# Reshaping a nanobody against MLP328

MLP-like protein 328 (MLP328) from Arabidopsis thaliana poses a problem of mixed chemistry. At this site, strands lie beside a helix, and small polar side chains mingle with aromatic rings, glutamates and lysines. A binder must cover nonpolar surface without stranding the polar groups it shields from water.

Target: MATSGTYVTEVPLKGSAEKHYKRWRSENHLFPDAIGHHIQGVTIHDGEWDSHGAIKIWNYTCDGKPEVFKERREIDDENMAVTFRGLEGHVMEQLKVYDVIFQFIQKSPDDIICKITMIWEKQNDDMPEPSNYMKFVKSLAADMDDHVLKA

Starting nanobody: AVQLQASGGGFVQPGGSLRLSCAASGFTFSDYAMGWFRQAPGKEREFVSAISWSGDDTYYADSVKGRFTISRDNSKNTVYLQMNSLRAEDTATYYCAADEYITYSTPKEYDYWGQGTQVTVSS

All structures and binding effects here are computed predictions, not measurements. Numbering runs sequentially along each chain, with no antibody scheme. Each round alters the parent sequence, the best binder so far.

## Round 1: p.Asp57Ser/p.Tyr101Leu

For p.Asp57Ser/p.Tyr101Leu, the predicted call is no difference. Removing a charge from CDR2 and a ring from CDR3 leaves the binder as poor as the start, neither having a reliable placement. The parent sequence stays.

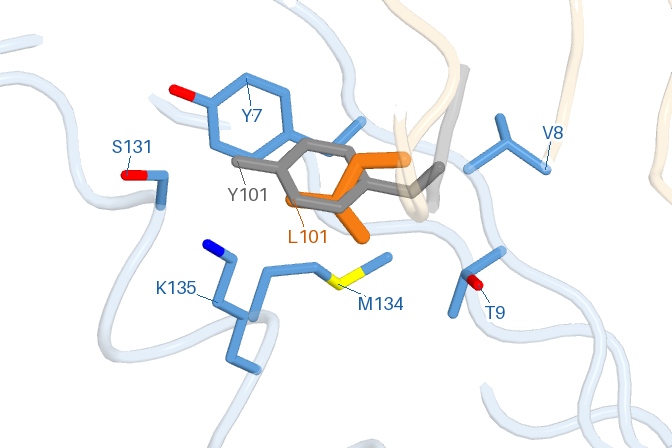
Binder p.Tyr101Leu, old side chain gray and new orange, with target Tyr7, Thr9 and Met134 in blue. The close-ups each come from a single predicted structure, whose polar contacts are dashed; the text counts only contacts that most of the models share.

## Round 2: p.Asp57Ser/p.Thr106Ser

Honestly, the p.Asp57Ser/p.Thr106Ser mutant looks like an improvement in the prediction. It sheds a carboxylate in CDR2 and a methyl group in CDR3, but its placement remains too uncertain for contacts to explain the gain. Both serines carry forward.

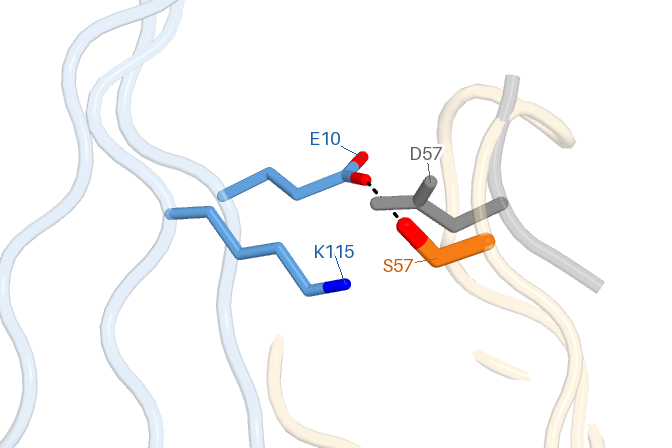
Binder p.Asp57Ser with target Glu10 and Lys115.

## Round 3: p.Tyr101Trp/p.Ile102Tyr/p.Ser106Thr

In terms of predicted binding, p.Tyr101Trp/p.Ile102Tyr/p.Ser106Thr is a step backward from the parent sequence. All three CDR3 side chains grow, but no dependable geometry shows which is responsible. The set is dropped.

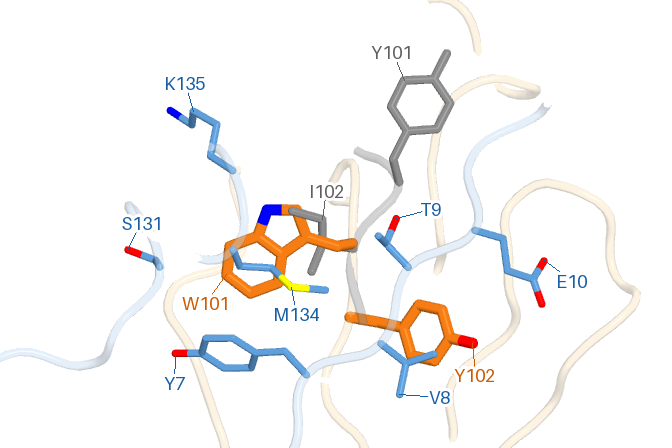
Binder p.Tyr101Trp/p.Ile102Tyr with target Tyr7, Val8, Thr9 and Met134.

## Round 4: p.Ser106His/p.Glu109Asn

The binder is altered by p.Ser106His/p.Glu109Asn. Its modelled grip loosens. CDR3 gains an imidazole and loses a charge, again without trustworthy contacts to interpret. Neither replacement is kept.

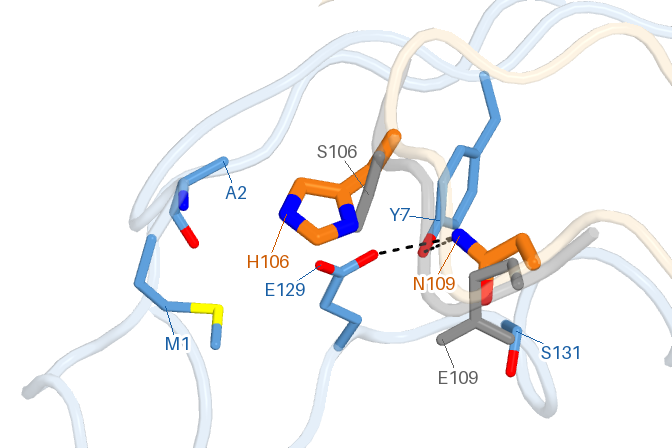
Binder p.Ser106His/p.Glu109Asn with target Tyr7, Glu129 and Ser131.

## Round 5: p.Tyr101Phe/p.Ser106Thr

When p.Tyr101Phe/p.Ser106Thr is applied, binding is expected to strengthen. A credible arrangement now emerges: binder Phe101 rests against target Thr9, Ser131, Met134 and Lys135, while the restored Thr106 grazes target Thr3, Ser4, Trp120 and Glu129. A ring without tyrosine's hydroxyl may suit this patch between strand and helix, although its effect is not isolated. Both replacements carry forward.

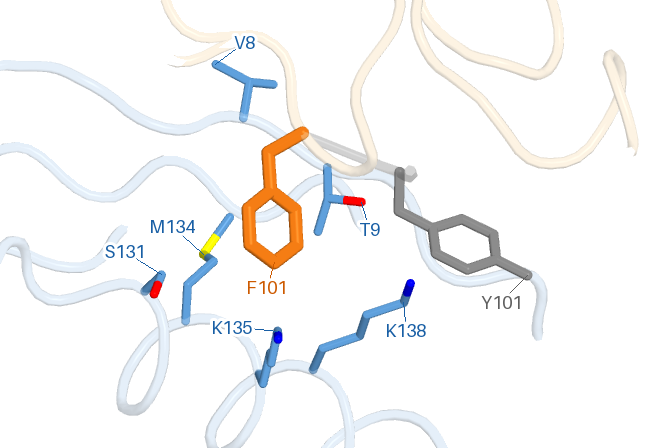
Binder p.Tyr101Phe, the old binder overlaid on the new pose, with target Thr9, Ser131, Met134 and Lys135.

## Round 6: p.Phe101Trp/p.Thr106Ile

For p.Phe101Trp/p.Thr106Ile, the computed call is about even. The larger indole keeps phenylalanine's partners and also reaches target Tyr7 and Lys138, while Ile106 remains peripheral. Binder Trp53 meets target Glu10, and binder Lys108 takes over from Glu109 against target Glu129. Broader contact alone does not ensure a gain, and the parent sequence stays.

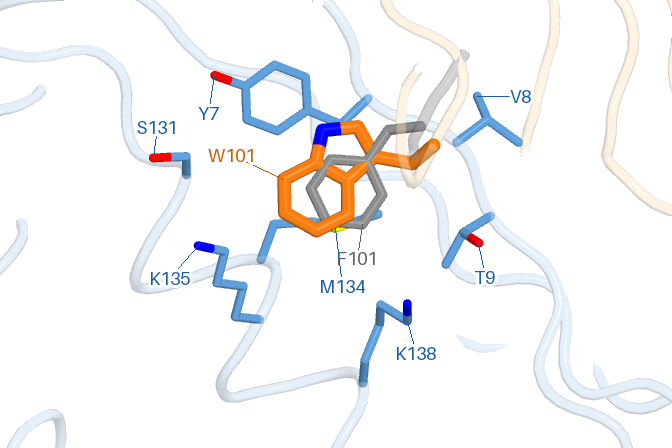
Binder p.Phe101Trp with target Tyr7, Met134 and Lys138.

## Round 7: p.Asp99Glu/p.Phe101Trp

Honestly, the modelled p.Asp99Glu/p.Phe101Trp mutant looks like a wash. Tryptophan again extends to target Tyr7 and Lys138, while neither acid at CDR3 position 99 holds a lasting contact. The pair is set aside.

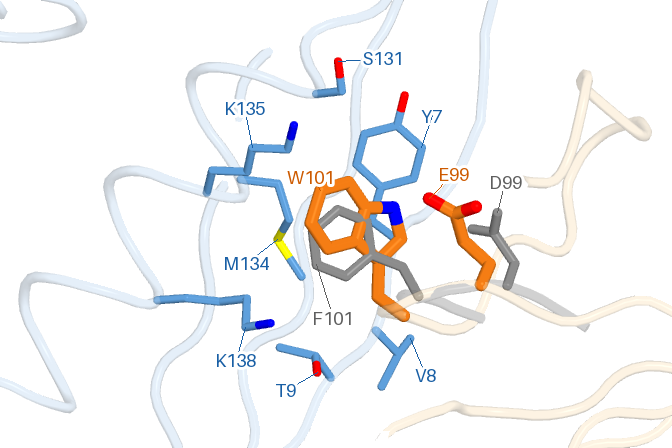
Binder p.Asp99Glu/p.Phe101Trp with target Tyr7, Thr9 and Lys138.

## Round 8: p.Thr103Val/p.Glu109Ile

In terms of predicted binding, p.Thr103Val/p.Glu109Ile is a step backward. Previously, CDR3 Thr103 lies against target Tyr7, and binder Glu109 sits near the like-charged target Glu129. With both made nonpolar, the binder loses its reliable placement. Any relief from repulsion is perhaps outweighed by lost polarity, and the parent sequence stays.

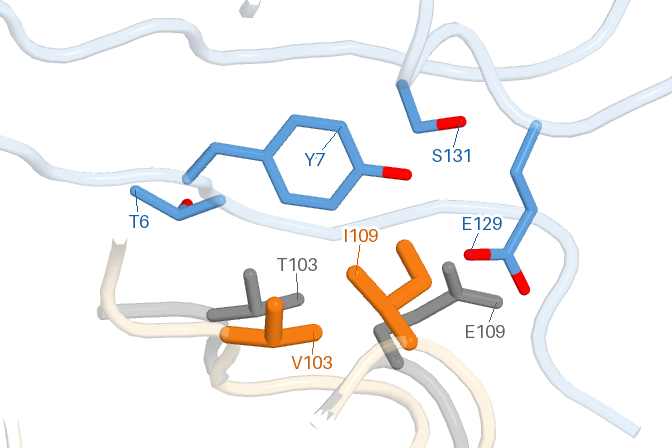
Binder p.Thr103Val/p.Glu109Ile, the old binder overlaid on the new pose, with target Tyr7 and Glu129.

## Round 9: p.Asp31Glu/p.Phe101Trp

The binder receives p.Asp31Glu/p.Phe101Trp. Its predicted grip tightens. Trp101 adds target Tyr7 and Lys138 as before, and binder Trp53 settles against target Glu10. Since tryptophan with other partners brings no gain, the longer acid in CDR1 may contribute, though neither Asp31 nor Glu31 has a persistent target contact to explain how. Both replacements are kept.

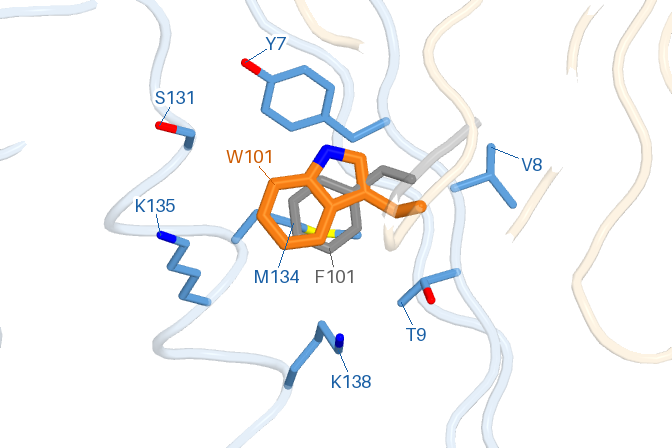
Binder p.Phe101Trp with target Tyr7, Met134, Lys135 and Lys138.

## Round 10: p.Glu31Asp/p.Tyr104Trp

When p.Glu31Asp/p.Tyr104Trp is applied, binding is expected to weaken. Either ring at CDR3 position 104 leans on target Thr6, and binder Thr103 even gains a hydrogen bond to that residue's backbone. These contacts do not account for the loss, which could involve the reversion at position 31. Neither change survives.

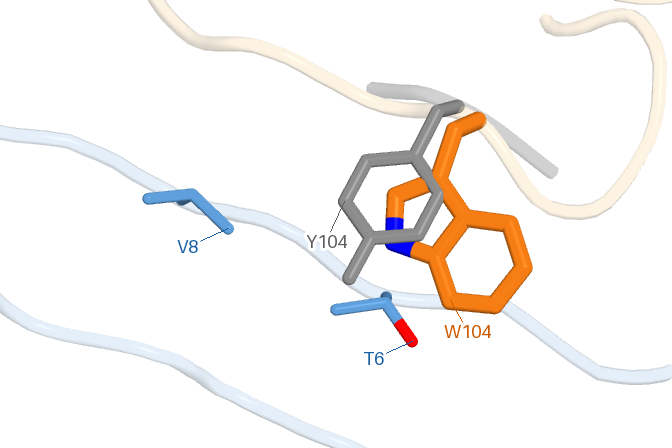
Binder p.Tyr104Trp with target Thr6 and Val8.

## Round 11: p.Glu31Asp/p.Glu100Asp

For p.Glu31Asp/p.Glu100Asp, the predicted call is worse. Both acids shorten by one methylene. CDR3 position 100 still only brushes target Thr9 and Lys138, and binder Ser52 gains contact with target Glu10. Asp31 is a suspect shared with the previous round, but is not tested alone. The parent sequence stays.

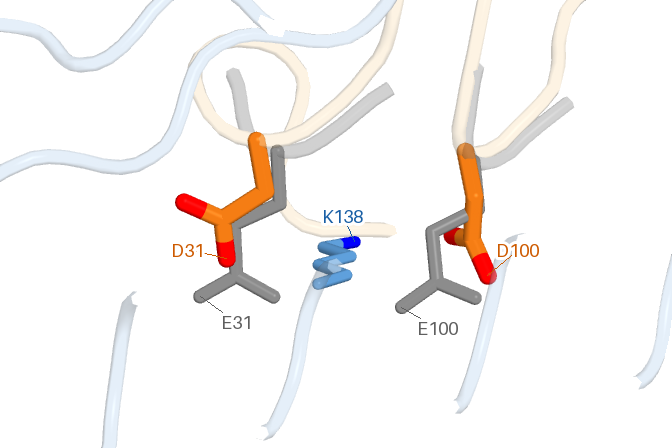
Binder p.Glu31Asp/p.Glu100Asp with target Lys138.

## Round 12: p.Glu31Tyr

Honestly, the p.Glu31Tyr mutant looks like a large step backward in the prediction. Neither residue steadily touches the target, yet binder Trp101 loses contact with target Lys138. This lone replacement suggests that position 31 acts indirectly, perhaps through loop shape or charge. Glutamate stays.

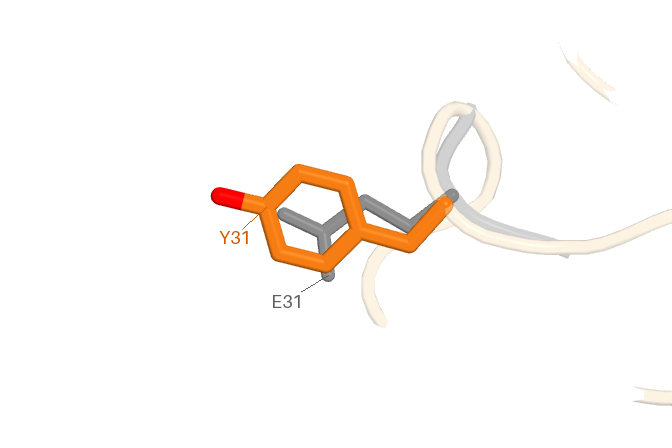
Binder p.Glu31Tyr, with no target residue near enough to draw.

## Round 13: p.Ser57Thr/p.Thr103Arg/p.Ser105Gly/p.Pro107Leu/p.Lys108Asp

In terms of computed binding, p.Ser57Thr/p.Thr103Arg/p.Ser105Gly/p.Pro107Leu/p.Lys108Asp improves on the parent sequence. Where binder Thr103 simply rests on target Tyr7, the long, cationic arginine adds hydrogen bonds to target Tyr7 and Ser131 and a salt bridge to target Glu129.

Binder Thr57 preserves serine's hydrogen bond to target Glu10. Gly105 only skims target Ser4 and Gly5, whereas serine sits against the latter. Binder Leu107 newly grazes target Glu129, and position 108 remains disengaged. Arginine is a plausible contributor, but all five replacements share the result and carry forward.

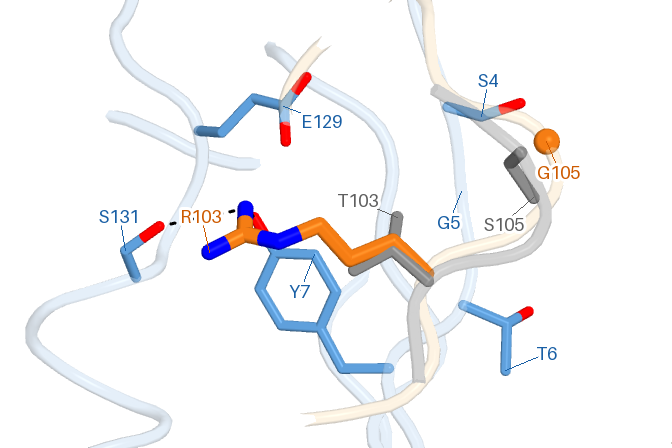
Binder p.Thr103Arg/p.Ser105Gly with target Gly5, Tyr7, Glu129 and Ser131.

## Round 14: p.Trp53His/p.Glu109His

The binder is altered by p.Trp53His/p.Glu109His. Its modelled grip tightens. In CDR2, Trp53 covers target Glu10, Pro12 and Ile113 and hydrogen-bonds to the Glu10 backbone. The smaller histidine instead bonds to target Thr9 while still touching Glu10. Its neighbours adjust: binder Ser52 meets target Glu10, the Ser54 backbone bonds to that residue, and Thr57 switches its hydrogen bond to target Lys115.

Binder His109 withdraws from target Glu129, presumably easing the former acid's repulsion. Both histidines are kept, although binder Trp101 loses target Lys138 and binder Arg103 loses its hydrogen bond to target Tyr7.

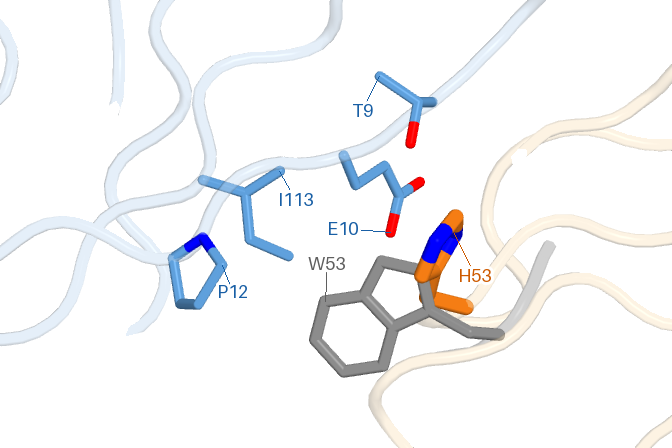
Binder p.Trp53His with target Thr9, Glu10, Pro12 and Ile113.

## Round 15: p.Glu100Asp/p.Tyr104Ser

When p.Glu100Asp/p.Tyr104Ser is applied, binding is expected to weaken sharply. Binder Glu100 by now forms a salt bridge with target Lys138; the shorter aspartate makes only backbone hydrogen bonds, to target Thr9 and Lys138. Ser104 retains backbone pairing with target Thr6 and adds another bond there.

Meanwhile, binder Ile102 loses target Val8, and binder Thr106 trades target Trp120 and Glu129 for Ala2. The smaller side chains may unsettle CDR3 as a whole. Both are discarded.

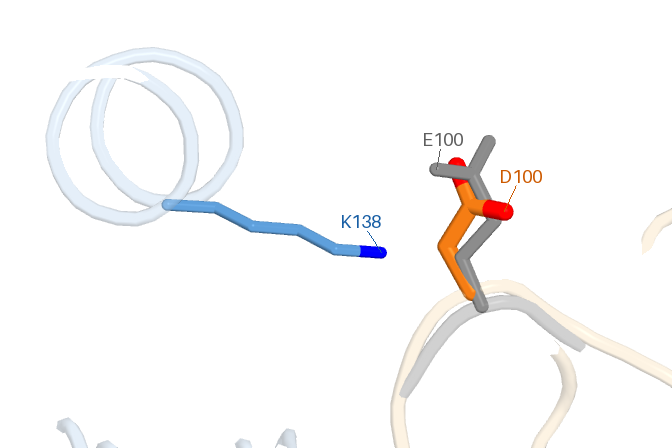
Binder p.Glu100Asp with target Lys138.

## Round 16: p.His53Trp/p.Tyr104Leu/p.His109Gln

For p.His53Trp/p.Tyr104Leu/p.His109Gln, the predicted call is slightly worse. Trp53 gives up target Thr9 for Pro12 and the Glu10 backbone, and the adjustments at binder Ser52, Ser54 and Thr57 reverse. Leu104 keeps backbone pairing with target Thr6 and lies against it, while Gln109 touches target Glu129.

Binder Trp101 regains target Lys138, and binder Arg103 its salt bridge to target Glu129, which may soften the loss. The parent sequence stays.

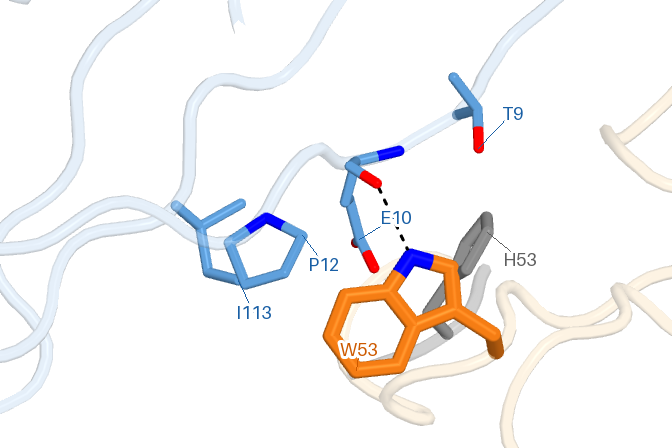
Binder p.His53Trp with target Thr9, Glu10 and Pro12.

## What this target wants

The best design comes from round 14, with a confidently modelled interface and far better predicted binding than the start.

Final nanobody: AVQLQASGGGFVQPGGSLRLSCAASGFTFSEYAMGWFRQAPGKEREFVSAISHSGDTTYYADSVKGRFTISRDNSKNTVYLQMNSLRAEDTATYYCAADEWIRYGTLDHYDYWGQGTQVTVSS

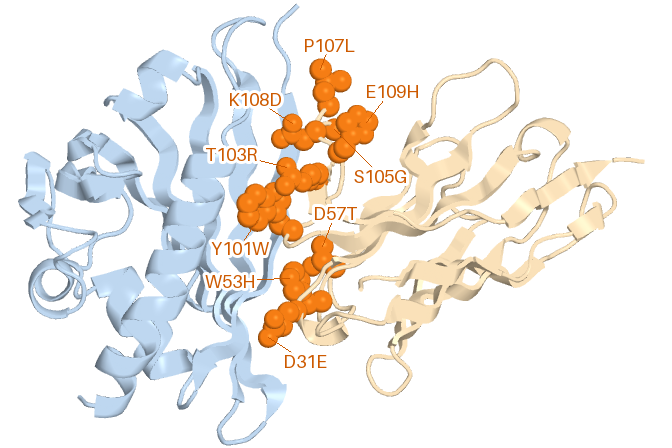
The whole final complex, target pale blue and binder pale orange, with side chains that differ from the start as orange spheres.

The predictions favor a CDR3 that runs along the target strand, pairing the backbones of binder Ile102 and Tyr104 with target Val8 and Thr6. They favor a large aromatic at 101 to span strand and helix, and an acid at 100 long enough to reach target Lys138. Binder Arg103 rests on target Tyr7, though its polar contacts come and go, while the small, polar Thr106 engages target Trp120 and Glu129.

In CDR2, they favor compact polar residues: binder Ser52, His53 and Ser54 around target Thr9 and Glu10, with binder Asp56 and Thr57 meeting target Lys107 and Lys115. Binder Glu31 and His109 belong to the preferred combination despite lacking steady contacts.

They disfavor tyrosine at 31 and, with less certain blame, combinations that put aspartate at 31 or 100, replace Tyr104, or make both 103 and 109 nonpolar.